Side-chain changes in a minibinder against a Saprospirales transcription elongation factor

The target is a transcription elongation factor from a Saprospirales bacterium, possibly a single domain of it.

Target sequence: MKRNPKKEIFDACVKRQEELIDNFTNEIETVEKEMNDRDNMPSQTDHNPAAEQLAMYNELKKELEFLKYEMRVLEELDIEKEYTEVAPGAVVVTDKRTFFVCVSIEEVGISGDKKVFGLSTEAPIYASMKGKKKGEDFQFRSYHYKVLDVY

Starting binder sequence: MSSSESSELKIINVGDGKFIVSYSGPLFDEEDREIIREVIEFLIPLMVYLKIAEITVKYVDGEVIIEARDKNGKPVKLSEEYVSRIKSRLR

Modelled complex:
């Protein structure tokens, strides 16, 4: 089976993470503008919508900081290193899904009509696959996985 | 049978700052509990801000399906960035 280059997988993950950071940045700017517009007008509310906006703003800021932290984790990976066992920075090809052990990233498309999932070492499934080698298997919840390749 | 591999998290805003949270599924261990709690903590402020009355997160055969409805029962489309973060946490 022909491997997808790890750089291709990495670039797809970085692109996805950049999109999320941009989207959350734009959402935060929208909420900030709404909060600033309210401060510039006399209060006429019969309930406290400002508390709802502040809570959302704080949640979005927290999420954005985490996304940026995850981007730094991605950028610090040594994508030139080849692995024989599941570890941070490895690509794990299974009979069900292909994982790239980095940060948690929902499905990204790569060449060959294939899909890859970014996987954080904090994800529960990682504990089941850590240290596994080509030809070994693992179980997570009700699913059995066969490790077809690690690189 | 693949149809037996499903779970569902439902959050309903019942007013006055109160929410009903229910979960059903074949697996519910300590790691699942922590993940579900983190998802709920993200979703509640989102529901308040976007005026969503009900969110349903289904896990069916490896797929995560997210449905949101307003107080009138009409579907609400969540922005892709929110959907992505919910999905990434559930794996």
């Amino acid at each position: 089976m022909k491997r997808n280059p790890k750089k291709e997988i990495f670039d797809a993950c970085v692109k996805r993470q950049e999109e999320l950071i941009d989207n959350f940045t734009n959402e935060i700017e929208t909420v900030e503008k709404e909060m600033n517009d309210r401060d510039n007008m006399p209060s006429q509310t019969d309930h406290n919508p400002a508390a709802e906006q502040l809570a959302m703003y704080n949640e979005l800021k927290k999420e954005l900081e985490f996304l940026k932290y995850e981007m730094r984790v991605l950028e610090e990976l040594d994508i030139e290193k080849e692995y024989t066992e599941v570890a941070p920075g490895a690509v794990v090809v299974t009979d069900k899904r292909t994982f790239f052990v980095c940060v948690s990233i929902e499905e990204v498309g790569i060449s060959g009509d294939k899909k890859v999932f970014g996987l954080s070492t904090e994800a529960p499934i990682y504990a089941s696959m850590k240290g596994k080698k080509k030809g070994e298997d693992f179980q997570f919840r009700s699913y059995h996985y066969k490790v077809l390749d690690v690189y | 049978m693949s149809s037996s591999e499903s779970s569902e998290l439902k959050i309903i805003n019942v007013g006055d700052g109160k929410f009903i949270v229910s979960y059903s599924g074949p697996l519910f261990d300590e790691e699942d509990r922590e993940i579900i709690r983190e998802v709920i903590e993200f979703l509640i402020p989102l529901m308040v801000y976007l005026k969503i009355a009900e969110i349903t997160v289904k896990y069916v055969d490896g797929e995560v399906i997210i449905e949101a409805r307003d107080k009138n029962g009409k579907p609400v489309k969540l922005s892709e960035e929110y959907v992505s973060r919910i999905k990434s946490r559930l794996r």

All structures and binding effects described here are model predictions, and experiments might show otherwise.

1. With V48->A, in the binder's first helix, computed binding goes up sharply. Alanine rests against target E52 as valine did, while binder P45 gains contact with target A55 and the backbone of binder D61 hydrogen-bonds to target Y143. The smaller side chain may let the helix settle more comfortably. This design becomes the parent.

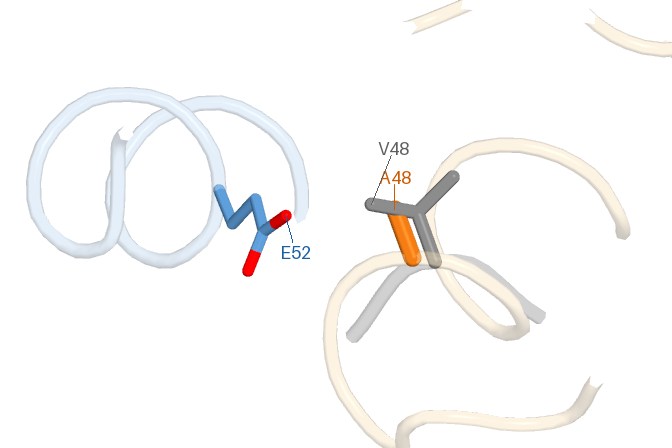
V48->A beside target E52, with the old side chain in gray, the new in orange and target residues in blue. Throughout, dashed lines are the polar contacts of just the one model drawn; the description keeps to bonds found in a majority of the models.

2. R85->E, in the binder's second helix, is predicted to bind far worse. The arginine lies against target F24, E63 and L67 and forms salt bridges with E63 and E70. With glutamate there, no reliable bound arrangement emerges, probably because a negative charge now faces those acids.

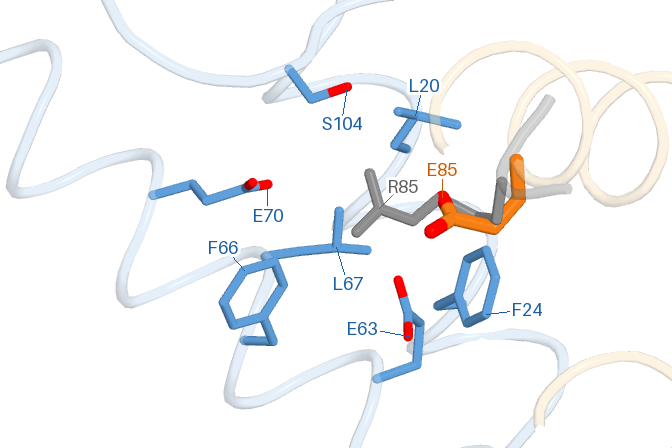
R85->E among target F24, E63, L67 and E70.

3. Computed binding falls steeply with the neighboring change S84->K. The parent's serine hydrogen-bonds to target R16, whereas the lysine variant cannot be placed on the target with confidence. A long, positive side chain plausibly crowds and repels that arginine.

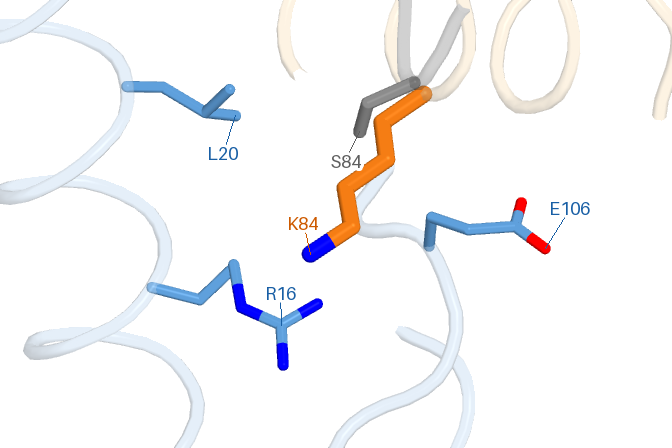
S84->K with target R16, L20 and E106.

4. The binder loop change F28->T lowers computed binding. Phenylalanine lies against target R141, but threonine makes no lasting contact. It is probably too short to replace a ring, whose face can interact favorably with arginine.

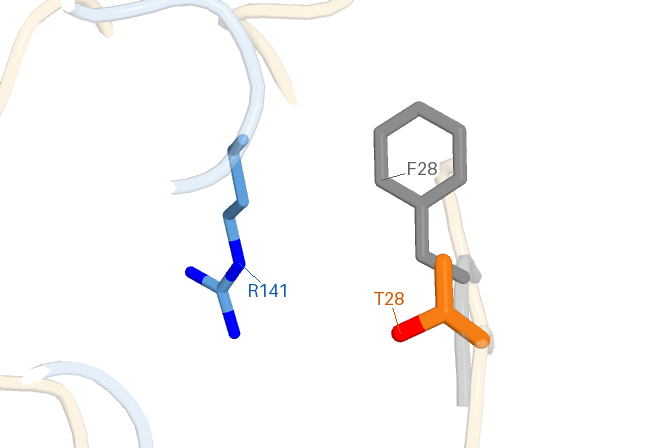
F28->T near target R141.

5. E81->P, in the second helix, is predicted to bind worse. Proline keeps the contacts with target N23 and F24 and removes a negative charge close to target E27. Binder S84 gains a hydrogen bond to target E106, but binder R85 no longer packs against target E63. Proline's constrained backbone may disturb the helix enough to outweigh any relief from repulsion.

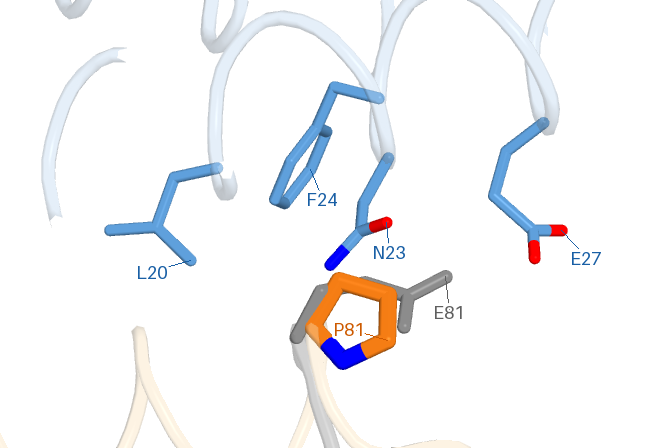
E81->P with target N23, F24 and E27.

6. Under R85->Y, computed binding drops a long way. Tyrosine still touches target F24, E63 and L67 and hydrogen-bonds to E63, but the salt bridges to E63 and E70 disappear, as does the one from binder R89 to E63. New packing by binder P45 and S88 does not compensate. Together with trial 2, this suggests that position 85 needs positive charge as well as bulk.

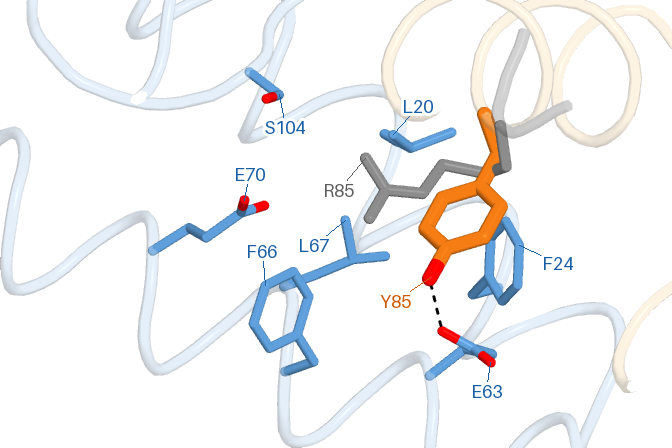
R85->Y among target F24, E63, L67 and E70.

7. The first-helix change F42->W is predicted to bind much worse. Phenylalanine sits against target E59 and E63, while tryptophan only grazes these and F24. Binder D61 also loses its bond to target Y143, and binder S88 its packing on target S104. The larger ring appears to fit poorly and may shift the binder.

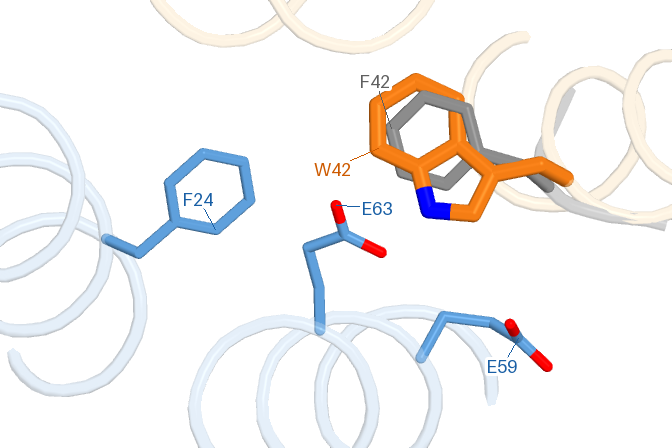
F42->W with target F24, E59 and E63.

8. Computed binding goes down with K51->Y, in the loop after the first helix. Lysine forms a salt bridge with target E52. Tyrosine instead meets target H47 and N48 and hydrogen-bonds to the H47 backbone, contacts that seem to be worth less than the charge pair.

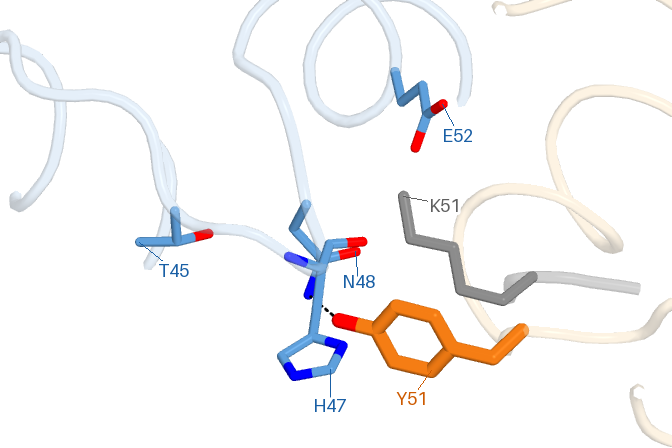
K51->Y near target H47, N48 and E52.

9. Y49->K, in the first helix, brings a large fall in computed binding. Tyrosine nestles against target V31, Q53 and M56 and hydrogen-bonds to E34. The lysine variant has no well-defined position on the target. Although lysine could in principle pair with E34, it probably cannot replace the ring's broad nonpolar surface.

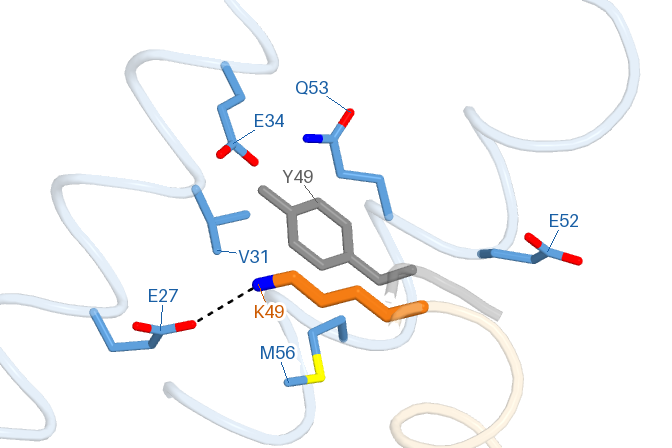
Y49->K among target V31, E34, Q53 and M56.

10. E31->L, also in the first helix, leaves computed binding about level. Leucine makes firmer contact with target P124 than glutamate did, but binder I35 loses its own contact there. The salt bridge to target R141 likewise passes from binder D32 to E30. These exchanges seem to cancel, and the parent is retained.

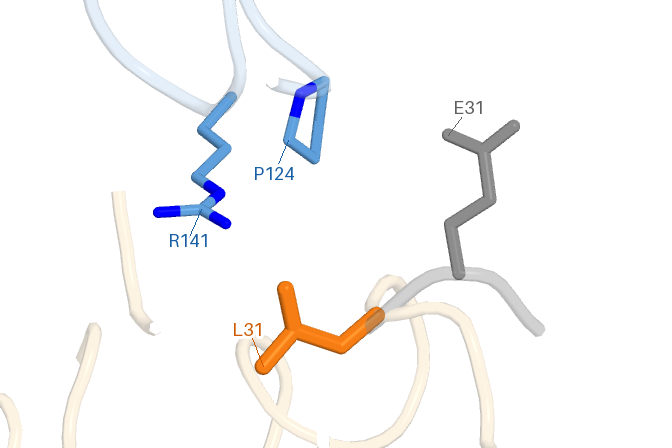
E31->L with target P124 and R141.

11. With S88->A, in the second helix, the design is predicted to bind better. Alanine stays against target S104, although the backbone hydrogen bond to that residue is gone. Elsewhere, binder Y49 adds packing with target E34 and N48, and binder K51 bonds to the backbone of target H47. Alanine's preference for helices may contribute, as the local contacts alone do not explain the gain. The change is carried forward.

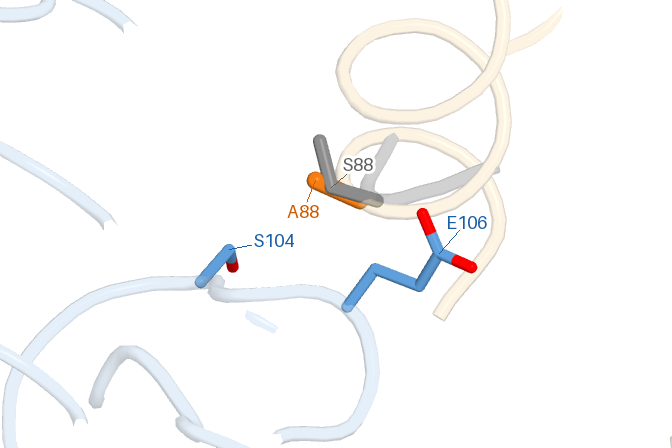
S88->A beside target S104 and E106.

12. A88->V makes no appreciable difference to computed binding. Valine reaches beyond target S104 to I105 and E106, but binder K87 loses contact with E106 and binder K51 loses its bond to target H47. The site seems to tolerate a slightly larger nonpolar group without rewarding it, so alanine stays.

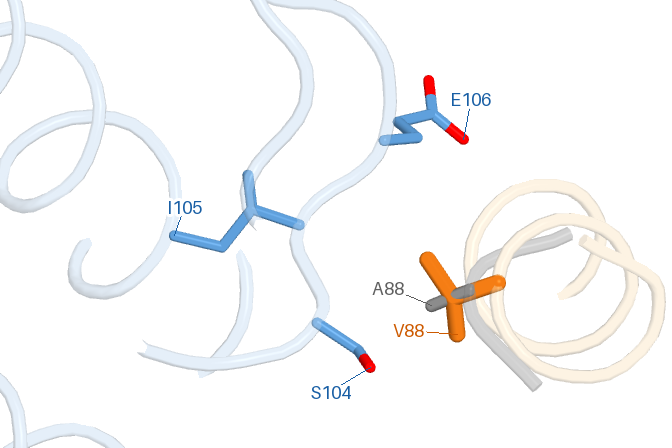
A88->V with target S104, I105 and E106.

13. Y49->L is predicted to bind far worse. In the parent, tyrosine touches target V31, E34, N48, Q53 and M56, whereas with leucine the modelled complex is uncertain. Since lysine fares similarly, neither charge nor nonpolar character seems sufficient. The ring, its hydrogen bond to E34, or both probably matter.

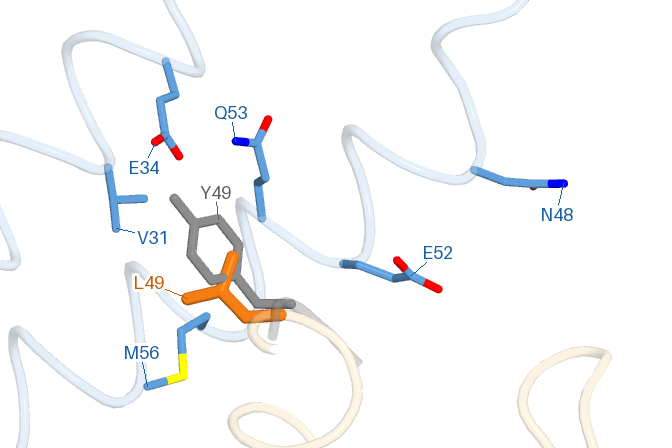
Y49->L among target V31, E34, N48, Q53 and M56.

14. Computed binding is essentially unchanged by E81->F. Phenylalanine keeps the contacts with target N23 and F24, and packs against E27 where glutamate brought a like charge. The contacts do not show why this brings no benefit, though a rigid ring may fit imperfectly. The parent stands.

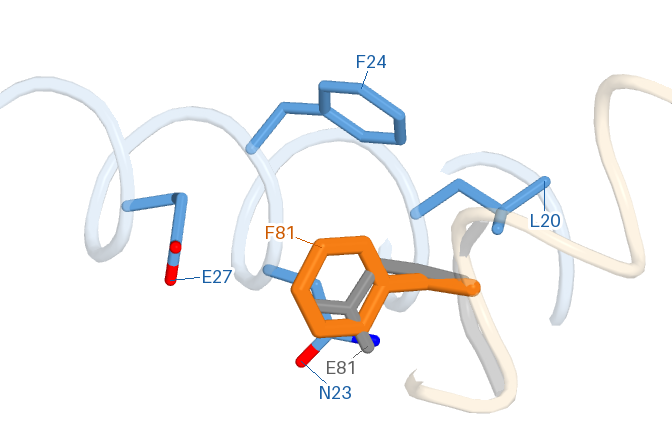
E81->F with target N23, F24 and E27.

15. With E81->M, computed binding goes up. Methionine touches target N23, F24 and E27, even as binder Y82 loses its hydrogen bond to E27 and binder Y49 its packing on target E34. Proline and phenylalanine also remove the charge, so neutrality alone cannot account for the result. A flexible, helix-compatible side chain may suit this surface best. This variant is the new parent.

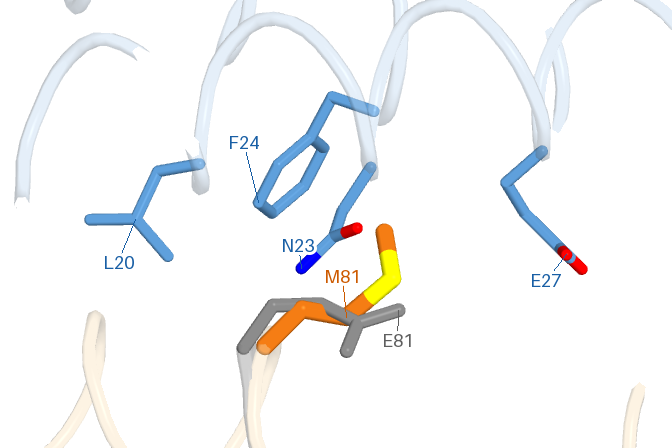
E81->M with target N23, F24 and E27.

16. P45->A, in the first helix, is predicted to bind worse. Alanine keeps proline's contacts with target A55 and E59 and adds M56, and the backbones of binder D61 and G62 bond to target Y143. However, binder F42 loses contact with target E63, binder S84 loses its bond to target E106, and binder E41 comes close to the like-charged target E59. Proline may hold the helix in a more favorable position, and it is retained.

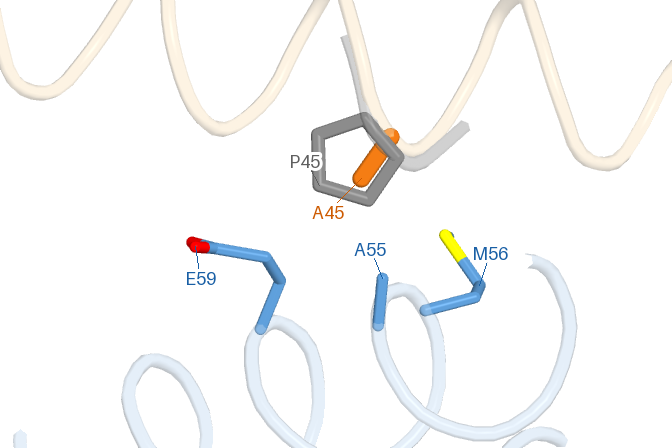
P45->A with target A55, M56 and E59.

The best design is that of trial 15, which combines V48->A, S88->A and E81->M. It is predicted to bind far better than the starting design, with a confidently modelled interface.

Final binder sequence: MSSSESSELKIINVGDGKFIVSYSGPLFDEEDREIIREVIEFLIPLMAYLKIAEITVKYVDGEVIIEARDKNGKPVKLSEMYVSRIKARLR

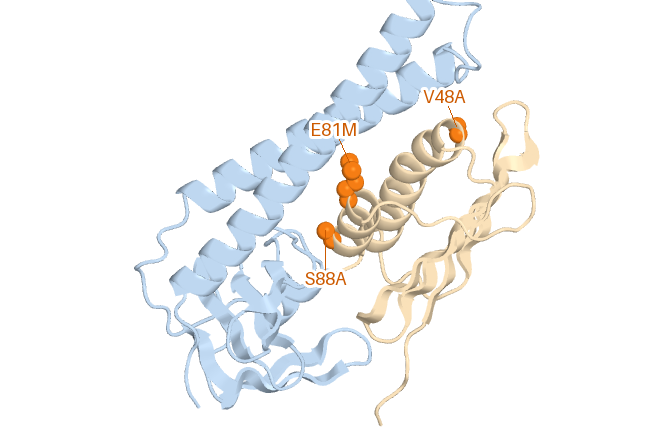
The whole final complex, with the target in pale blue, the binder in pale orange and the side chains that differ from the start as orange spheres.

Against this target, the predictions favor a binder whose helices combine close packing with well-placed positive charge. The most sensitive binder positions call for arginine at 85, facing target E63 and E70; tyrosine at 49, between target V31, M56 and E34; phenylalanine at 42, against target E59 and E63; and a small polar residue such as serine at 84, beside target R16. Supporting roles go to the ring of binder F28 on target R141, the positive charge of binder K51 by target E52, and binder P45 against target A55.

The modelled gains come from alanine at 48 and 88, where valine also serves at 88, and from methionine at 81 near target F24 and E27. The predictions argue against removing or reversing the charge at 85, losing the ring at 49, enlarging the ring at 42, and placing lysine at 84 or proline at 81. They also give little reason to pursue new contacts that come at the expense of existing salt bridges or packing.